The binder covers a broad face of its target, a PqqD family protein from Herbiconiux (possibly one domain of it). This face consists mostly of strands and loops, with hydrophobic side chains in the middle, acidic ones around the rim and a helical patch to one side.

Target sequence: MTSYRIGPDVAWHRSDDDVAERIAVLDLAEIGAVPFVLEGSAAAIWIAVDEHGSDGADGVLTAVAERFGLEAAEVRDDVRAFLAELVERRLIESSAGPL

Starting minibinder, 94 residues: MSMIKLPFREEELKLLQALKKKYRILKKNGDEERAKKLVKELLDVLIKQEEEDGPDDDLFFGLVKYVAEVLYKSSGDNPEFRKAIEKVKRRRRR

Structure prediction before any mutation:
């Protein structure tokens, strides 16, 4: 089982807007990184990583699906692709089982 | 899904890099959570600017400079930084 967590050197802040959630992110470990903003499903996935990442991709997937009133199968590929992108950019960390 | 990058000028990028260099020093000293807290305040200003009229480049530049100065001084609260944040919040909310 792969678990996820937001990188320890990543600063982020969630907007106060209850209608349209936005998350500003800055990777403090990467000298060339600039702040960026996540919206929509990207913001929902980020929040799901923060709240449910210890339960792995399935925990994140379930939380995202519930947020949008969808079945997990409907969003699985998109959620897993975005998690992989966040890992590749070193914005979140994955912890794989034994190799 | 989208990540929205914010445009920055060369001077702003240099100040952002200076902030990150100070962050590395604070992390070595076990003080990275204080630095992250100040960066979160900066990110709050960024989101609010993006919600209203887009970024105010001069004001954001000033805030990055103030955050870097606070981190470099290693002193406690900086009254000028607090004034700058409140000025930005007042402009964006009126």
């Amino acid at each position: 089982m792969t678990s996820y967590r937001i990188g320890p050197d990543v600063a982020w802040h969630r907007s106060d807007d209850d209608v349209a959630e936005r998350i500003a992110v800055l990777d403090l470990a990467e000298i060339g990184a600039v702040p960026f903003v996540l919206e929509g499903s990207a913001a929902a996935i980020w929040i799901a990583v923060d709240e449910h990442g210890s339960d792995g991709a399935d925990g994140v997937l379930t939380a995202v699906a519930e947020r949008f009133g969808l079945e997990a199968a409907e969003v699985r590929d998109d959620v897993r692709a975005f998690l992989a992108e966040l890992v590749e950019r070193r914005l979140i960390e994955s912890s794989a089982g034994p190799l | 899904m989208s990540m929205i990058k914010l445009p920055f000028r060369e001077e702003e990028l240099k100040l952002l890099q200076a902030l990150k260099k100070k962050y590395r020093i604070l992390k070595k000293n076990g003080d990275e959570e204080r630095a992250k807290k100040l960066v979160k305040e900066l990110l709050d200003v960024l989101i609010k600017q993006e919600e209203e009229d887009g970024p105010d480049d001069d004001l954001f530049f000033g805030l990055v400079k103030y955050v870097a100065e606070v981190l470099y001084k290693s002193s406690g609260d900086n009254p000028e930084f607090r004034k700058a944040i409140e000025k930005v919040k007042r402009r964006r909310r009126r």

The binder's N-terminal loop runs from the helical patch along the strand containing target V37. Its helix 1 lies against the loop around target I31, and its helix 2 crosses the sheet near target A24.

All structures and binding outcomes here are computed, not measured. Each variant is made from the reference, the best design so far, and compared with it. Target residues are labelled as such, and all others belong to the binder.

## Variant 1: I4T, K5R, L43I, L46K

Under I4T, K5R, L43I and L46K, the predicted interface becomes far weaker. In the reference, I4 pairs its backbone with target V37, K5 touches target V34, L43 sits on the hydrophobic sheet and L46 meets target P35. The variant has no reliable placement. A charge at position 46 may suit these greasy surroundings poorly, but no mutation can be singled out.

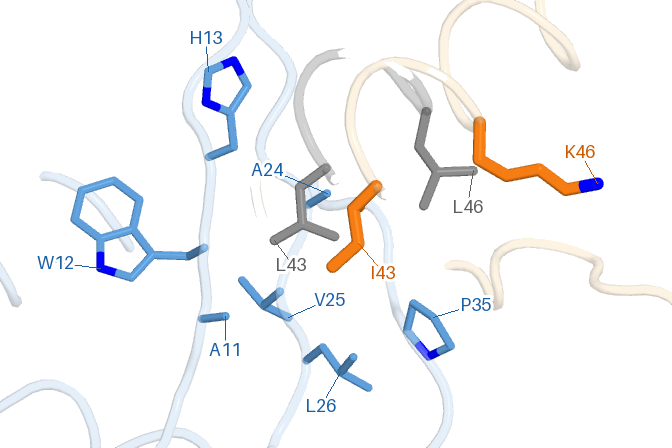
L43I and L46K near target A11, W12, A24, L26 and P35, with old side chains gray, new ones orange and target residues blue. In every panel, a dashed line is a polar contact in that particular model; a bond that most other predictions lack is treated as absent in the text.

## Variant 2: L42M

If the binder undergoes L42M, its complex is expected to form more readily. L42, in helix 2, has no lasting target contact, and methionine only grazes target L26. Elsewhere, L6 gains a backbone hydrogen bond to target P35, and E51 a salt bridge to target R22. The flexible methionine may help by letting the binder settle differently. This variant becomes the reference.

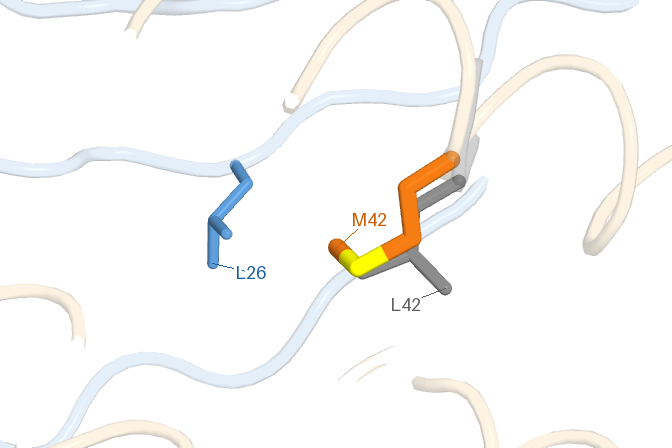
L42M beside target L26.

## Variant 3: F8L, L19F, L43K, K48H

F8L, L19F, L43K and K48H probably leave the binder binding far less tightly, and no dependable pose is predicted. L19 and K48 only skim the target, whereas F8 rests on target P35 and L43 lies among target A11, W12, A24, V25, L26 and P35. Lysine in that nonpolar site is a plausible cause, though not isolated here.

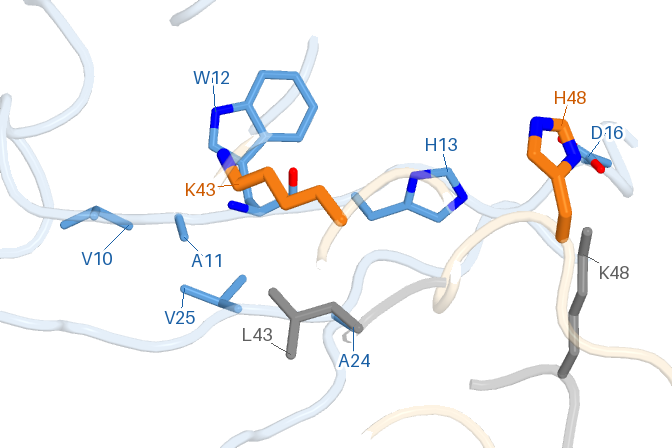
L43K and K48H laid onto the earlier pose, near target A11, W12, H13, D16 and A24.

## Variant 4: D44E

The effect of D44E is to reduce predicted target engagement. In helix 2, D44 both touches and hydrogen-bonds to target H13. Glutamate keeps the touch but loses the bond, and E51 loses its salt bridge to target R22. The shorter acid seems better matched to the histidine.

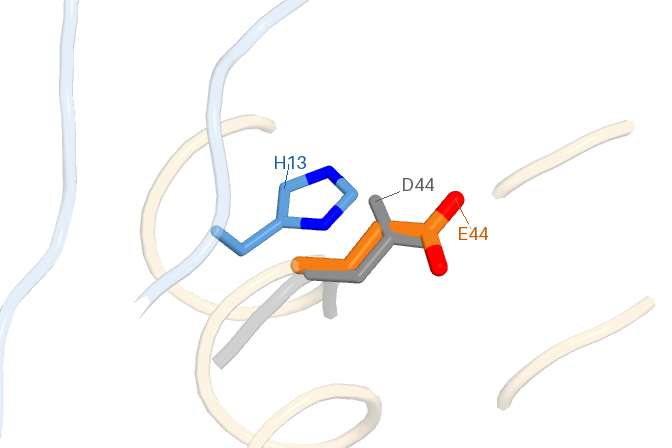
D44E beside target H13.

## Variant 5: E50D

With E50D installed, the binder is predicted to be far inferior. Both acids form a salt bridge from helix 2 to target R22, so the contacts do not explain the drop. Conserving a charge does not guarantee conserving an outcome.

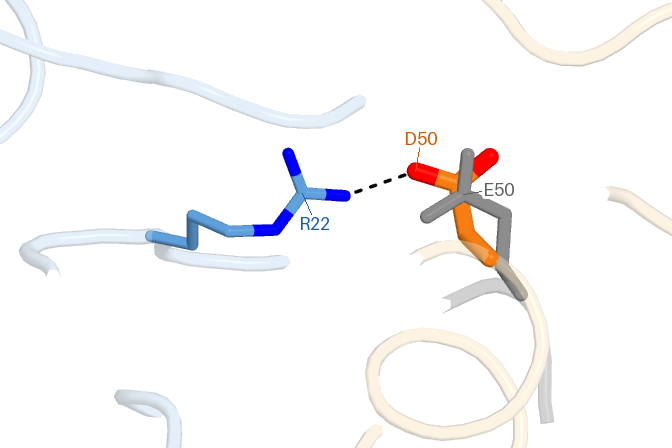
E50D beside target R22.

## Variant 6: K20H, K27L, V39E, L43A

Under K20H, K27L, V39E and L43A, the modelled interface becomes much weaker, and the binder adopts another pose. K20 hydrogen-bonds to the backbone of target E30, I31 and A33, whereas histidine bonds to target D9 instead. K27L removes a salt bridge to target D9, while V39E and L43A give up hydrophobic packing around target A11. Any of these losses could contribute.

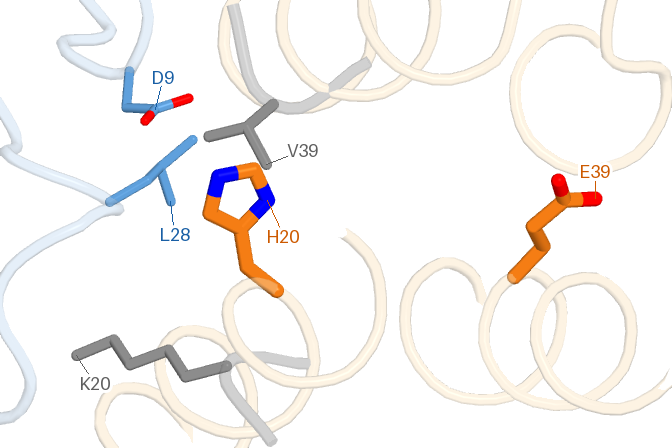
K20H and V39E near target D9 and L28, with the old binder laid onto the new pose.

## Variant 7: F8S

If the binder undergoes F8S, its complex is expected to form much less readily. The ring of F8 lies against target P35, a favorable pairing that small, polar serine cannot reproduce. M3 also loses contact with target L38, F82 and R89, suggesting that F8 helps position the whole N-terminal loop.

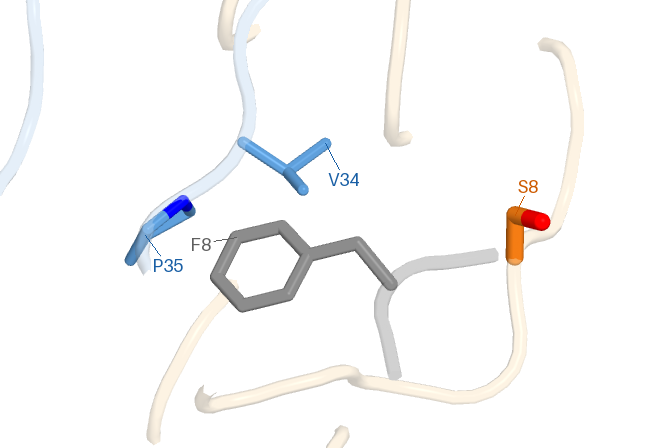
F8S near target V34 and P35.

## Variant 8: F8M, V39A, L46V, E51F

F8M, V39A, L46V and E51F together give a binder predicted to bind far less tightly. M8 still reaches target P35, but the smaller A39 loses target A11, and V46 loses a faint contact with target P35. F51 touches target R22 but cannot replace glutamate's salt bridge to it, or its hydrogen bond to target S15. The cost cannot be divided among the mutations.

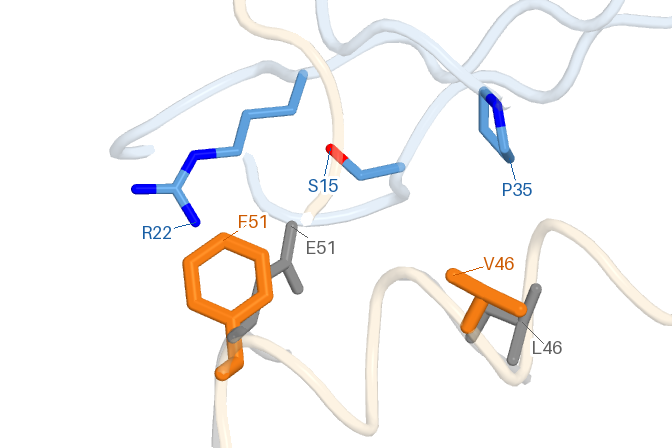
E51F and L46V near target S15, R22 and P35.

## Variant 9: K20A

K20A sharply reduces predicted engagement, leaving no trustworthy pose. From helix 1, the lysine lays its hydrocarbon stem against target L26, L28 and I31 and hydrogen-bonds to the loop's backbone. Alanine lacks both the reach and the amino group, which likely matters in this design.

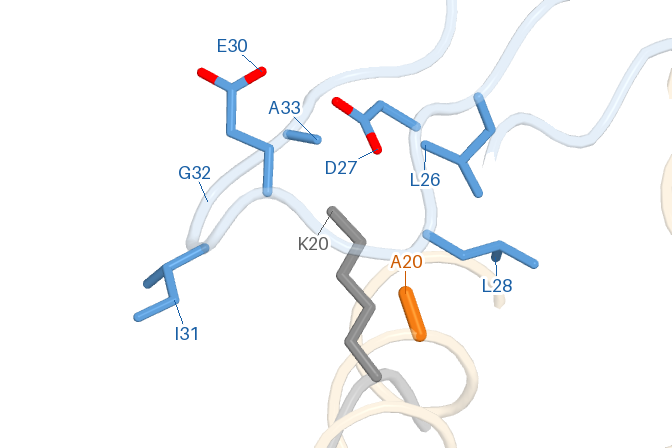
K20A beside the target stretch from L26 to A33.

## Variant 10: L6Y, L19A, Y23F, E51A

With L6Y, L19A, Y23F and E51A installed, the binder is expected to prove far inferior, and its placement is uncertain. L6 nestles against target P35 and V37, where tyrosine may be too bulky. Y23F removes the hydroxyl available to target D9, E51A removes the charge facing target R22, and L19A trims a marginal contact. Their effects cannot be separated.

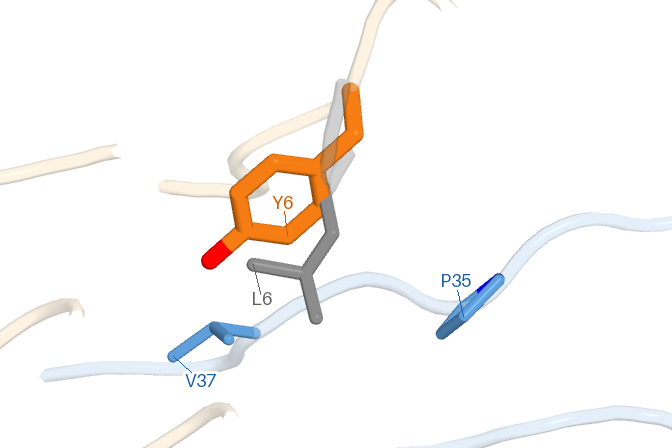
L6Y near target P35 and V37.

## Variant 11: K5M

Under K5M, the computed interface becomes far weaker. Methionine keeps lysine's contact with target V34 and adds target F36, so the local contacts do not account for the result. The distant E51 does lose hold of target R22, which hints at a wider shift.

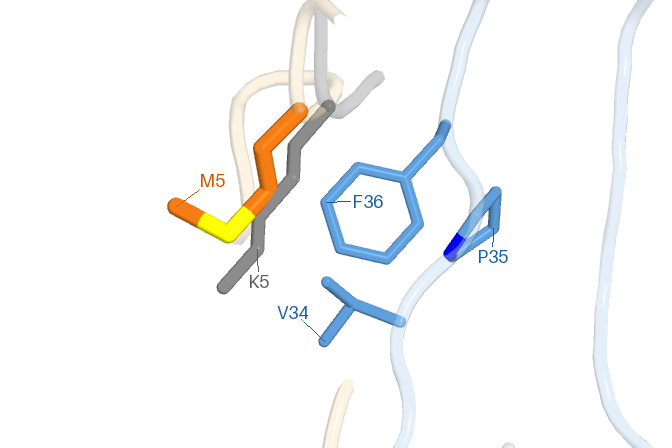
K5M near target V34, P35 and F36.

## Variant 12: L43K

If the binder undergoes L43K alone, its complex is expected to form far less readily, with no credible pose. Replacing leucine on the hydrophobic sheet presumably buries a charge without a partner. This mutation could by itself account for the outcome of variant 3.

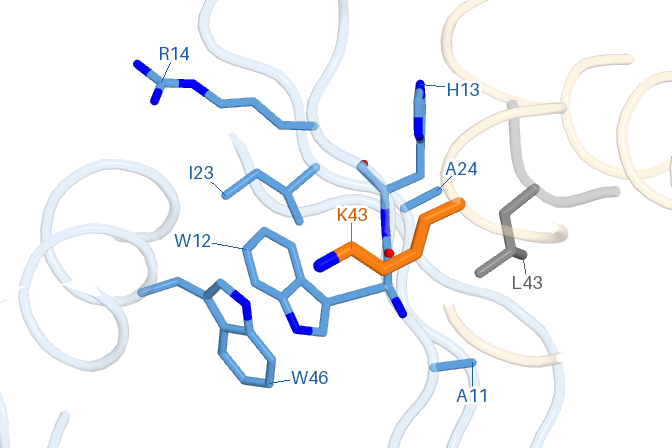
L43K laid onto the earlier pose, near target A11, W12, H13, I23 and A24.

## Variant 13: L46F

L46F probably leaves the binder binding less tightly in the prediction. Leucine only brushes target P35, while phenylalanine presses against target V37. Meanwhile K5 loses target V34, and L6 loses its backbone bond to target P35. The larger ring may crowd the binder's own loop away from the strand.

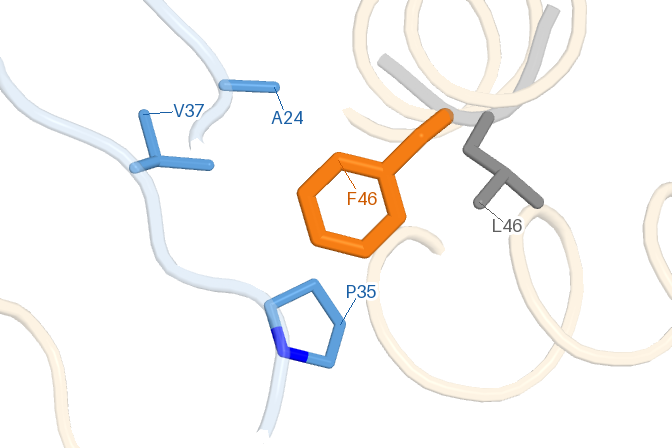
L46F near target A24, P35 and V37.

## Variant 14: K21R, E32K, K40R, D44E

Together, K21R, E32K, K40R and D44E improve predicted engagement. R21 and R40 turn glancing contacts into packing against target I31 and W12, respectively. E32 has no steady partner, but lysine forms a salt bridge with target D9 and a hydrogen bond to the backbone of target P8. E44 again lacks the bond to target H13. Since D44E is unfavorable alone, the other mutations plausibly outweigh it. This variant becomes the reference.

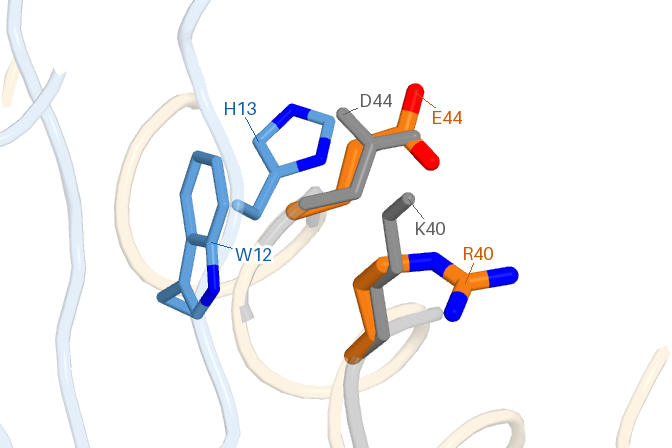
K40R and D44E beside target W12 and H13.

## Variant 15: E50F

With E50F installed, the modelled binder proves far inferior. The salt bridge to target R22 disappears, and the ring finds no replacement contact. Since aspartate also fares poorly while keeping the bridge, glutamate's length or its helix-forming tendency may matter alongside its charge.

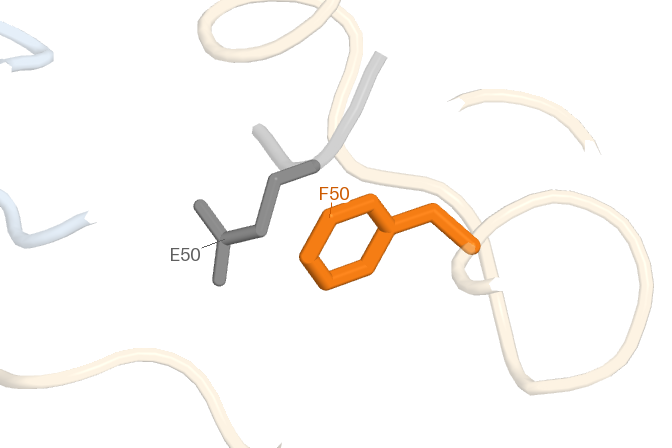
E50F with the old binder laid onto the new pose, with no target residue near enough to draw.

## Variant 16: S2E, I4F, K27R, R40L

Under S2E, I4F, K27R and R40L, the predicted interface becomes much weaker. F4 lacks the backbone bond that I4 makes to target V37, L40 loses target W12, and E2 loses serine's light contacts near target E39. R27 keeps the salt bridge to target D9. Disturbed strand pairing is one possible cause among several.

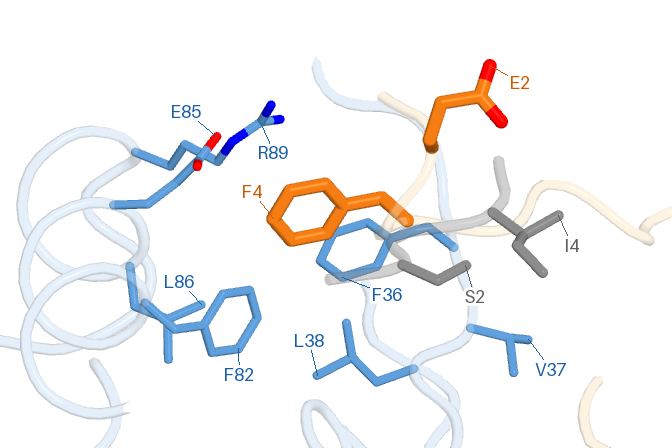
I4F and S2E near target F36, V37, L38, F82 and E85.

## Variant 17: S2R

If the binder undergoes S2R, its complex is expected to form about as readily. Like serine, arginine only skims target V37, L38, E39 and A42, and its charge forms no salt bridge. The reference stays unchanged.

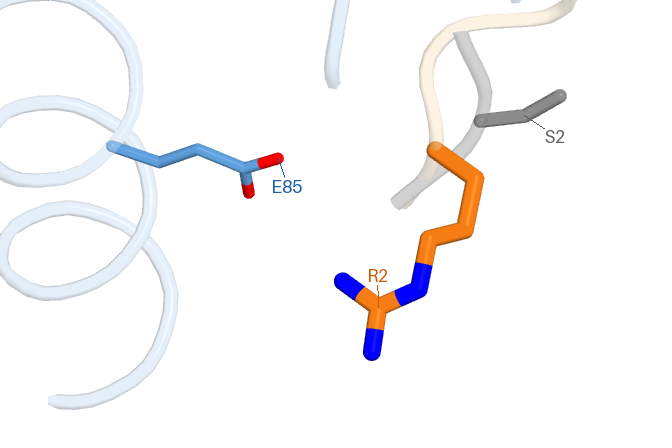
S2R near target E85.

## Variant 18: L13R, K20A, K22F, I47L

L13R, K20A, K22F and I47L leave the binder likely to bind less tightly, as modelled. R13 loses a faint contact with target V34, and position 22 stays off the interface. L47 keeps isoleucine's packing on target R22, A24 and V37 and adds target S15. A20 retains target I31 but loses the hydrogen bonds to that loop. The drop is milder than for K20A alone, so the cost of losing this lysine seems to depend on context.

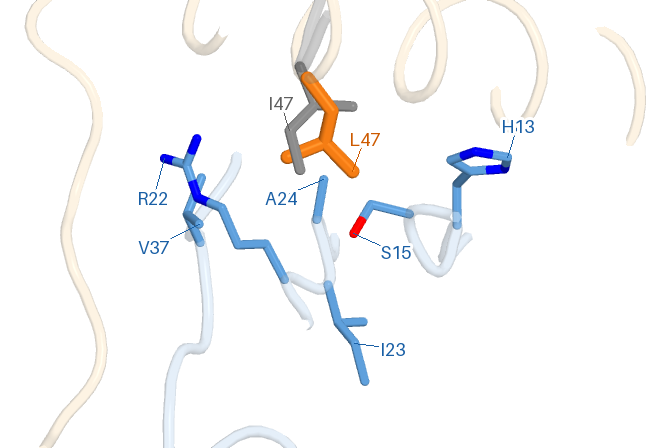
I47L near target S15, R22, A24 and V37.

## Variant 19: M1S, S2R, K32G, E44D

The combination of M1S, S2R, K32G and E44D raises predicted engagement. M1S vacates the helical patch, where R2 now lies against target A42 and F82 and forms a salt bridge with target D78. Because S2R alone is neutral, removing methionine may make room for it. D44 restores the hydrogen bond to target H13, while G32 gives up the contacts with target P8 and D9. No single mutation can take the credit. This variant becomes the reference.

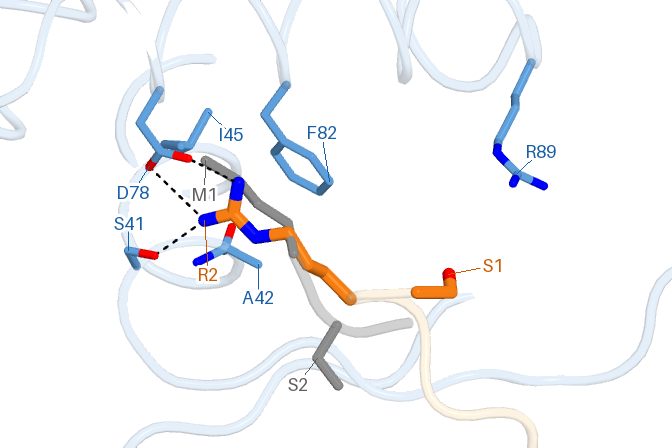
M1S and S2R near target S41, A42, I45, D78 and F82, with the old binder laid onto the new pose.

## What the predictions favor

Variant 19 is the best design overall, predicted to bind far better than the start and with a confidently modelled interface. It carries M1S, S2R, K21R, E32G, K40R and L42M.

Final sequence: SRMIKLPFREEELKLLQALKRKYRILKKNGDGERAKKLVREMLDVLIKQEEEDGPDDDLFFGLVKYVAEVLYKSSGDNPEFRKAIEKVKRRRRR

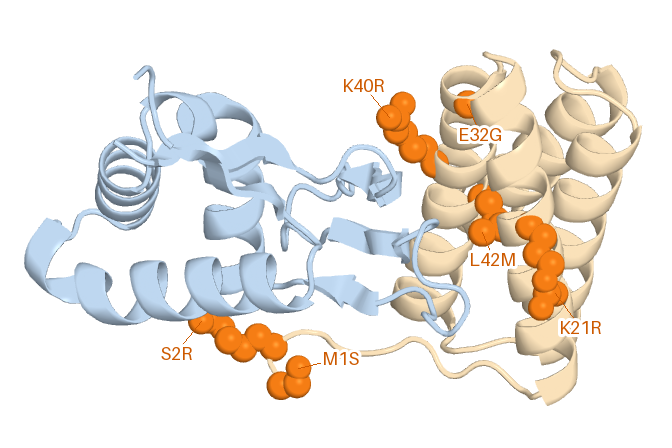
The final complex, with the target pale blue, the binder pale orange and side chains that differ from the start as orange spheres.

The predictions favor a hydrophobic center, with leucine at 43 on the sheet around target A24, flanked by V39 and I47, and methionine at neighboring 42. They favor an N-terminal loop whose backbone pairs with target V37 and P35 through I4 and L6, with lysine at 5 and phenylalanine at 8. At the helical patch, the best design uses M3 and, with a small residue at 1, an arginine at 2 that reaches target D78.

Around the rim, they favor polar side chains of the proper length: lysine at 20 for the loop around target I31, aspartate at 44 for target H13, and glutamate at 50 for target R22. E51 also pairs with target R22, and Y23 and K27 with target D9, though these are never varied alone.

The changes to avoid, according to the predictions, are a charge at 43, a small side chain at 8 or 20, methionine at 5, an aromatic ring at 46, and either aspartate or phenylalanine at 50.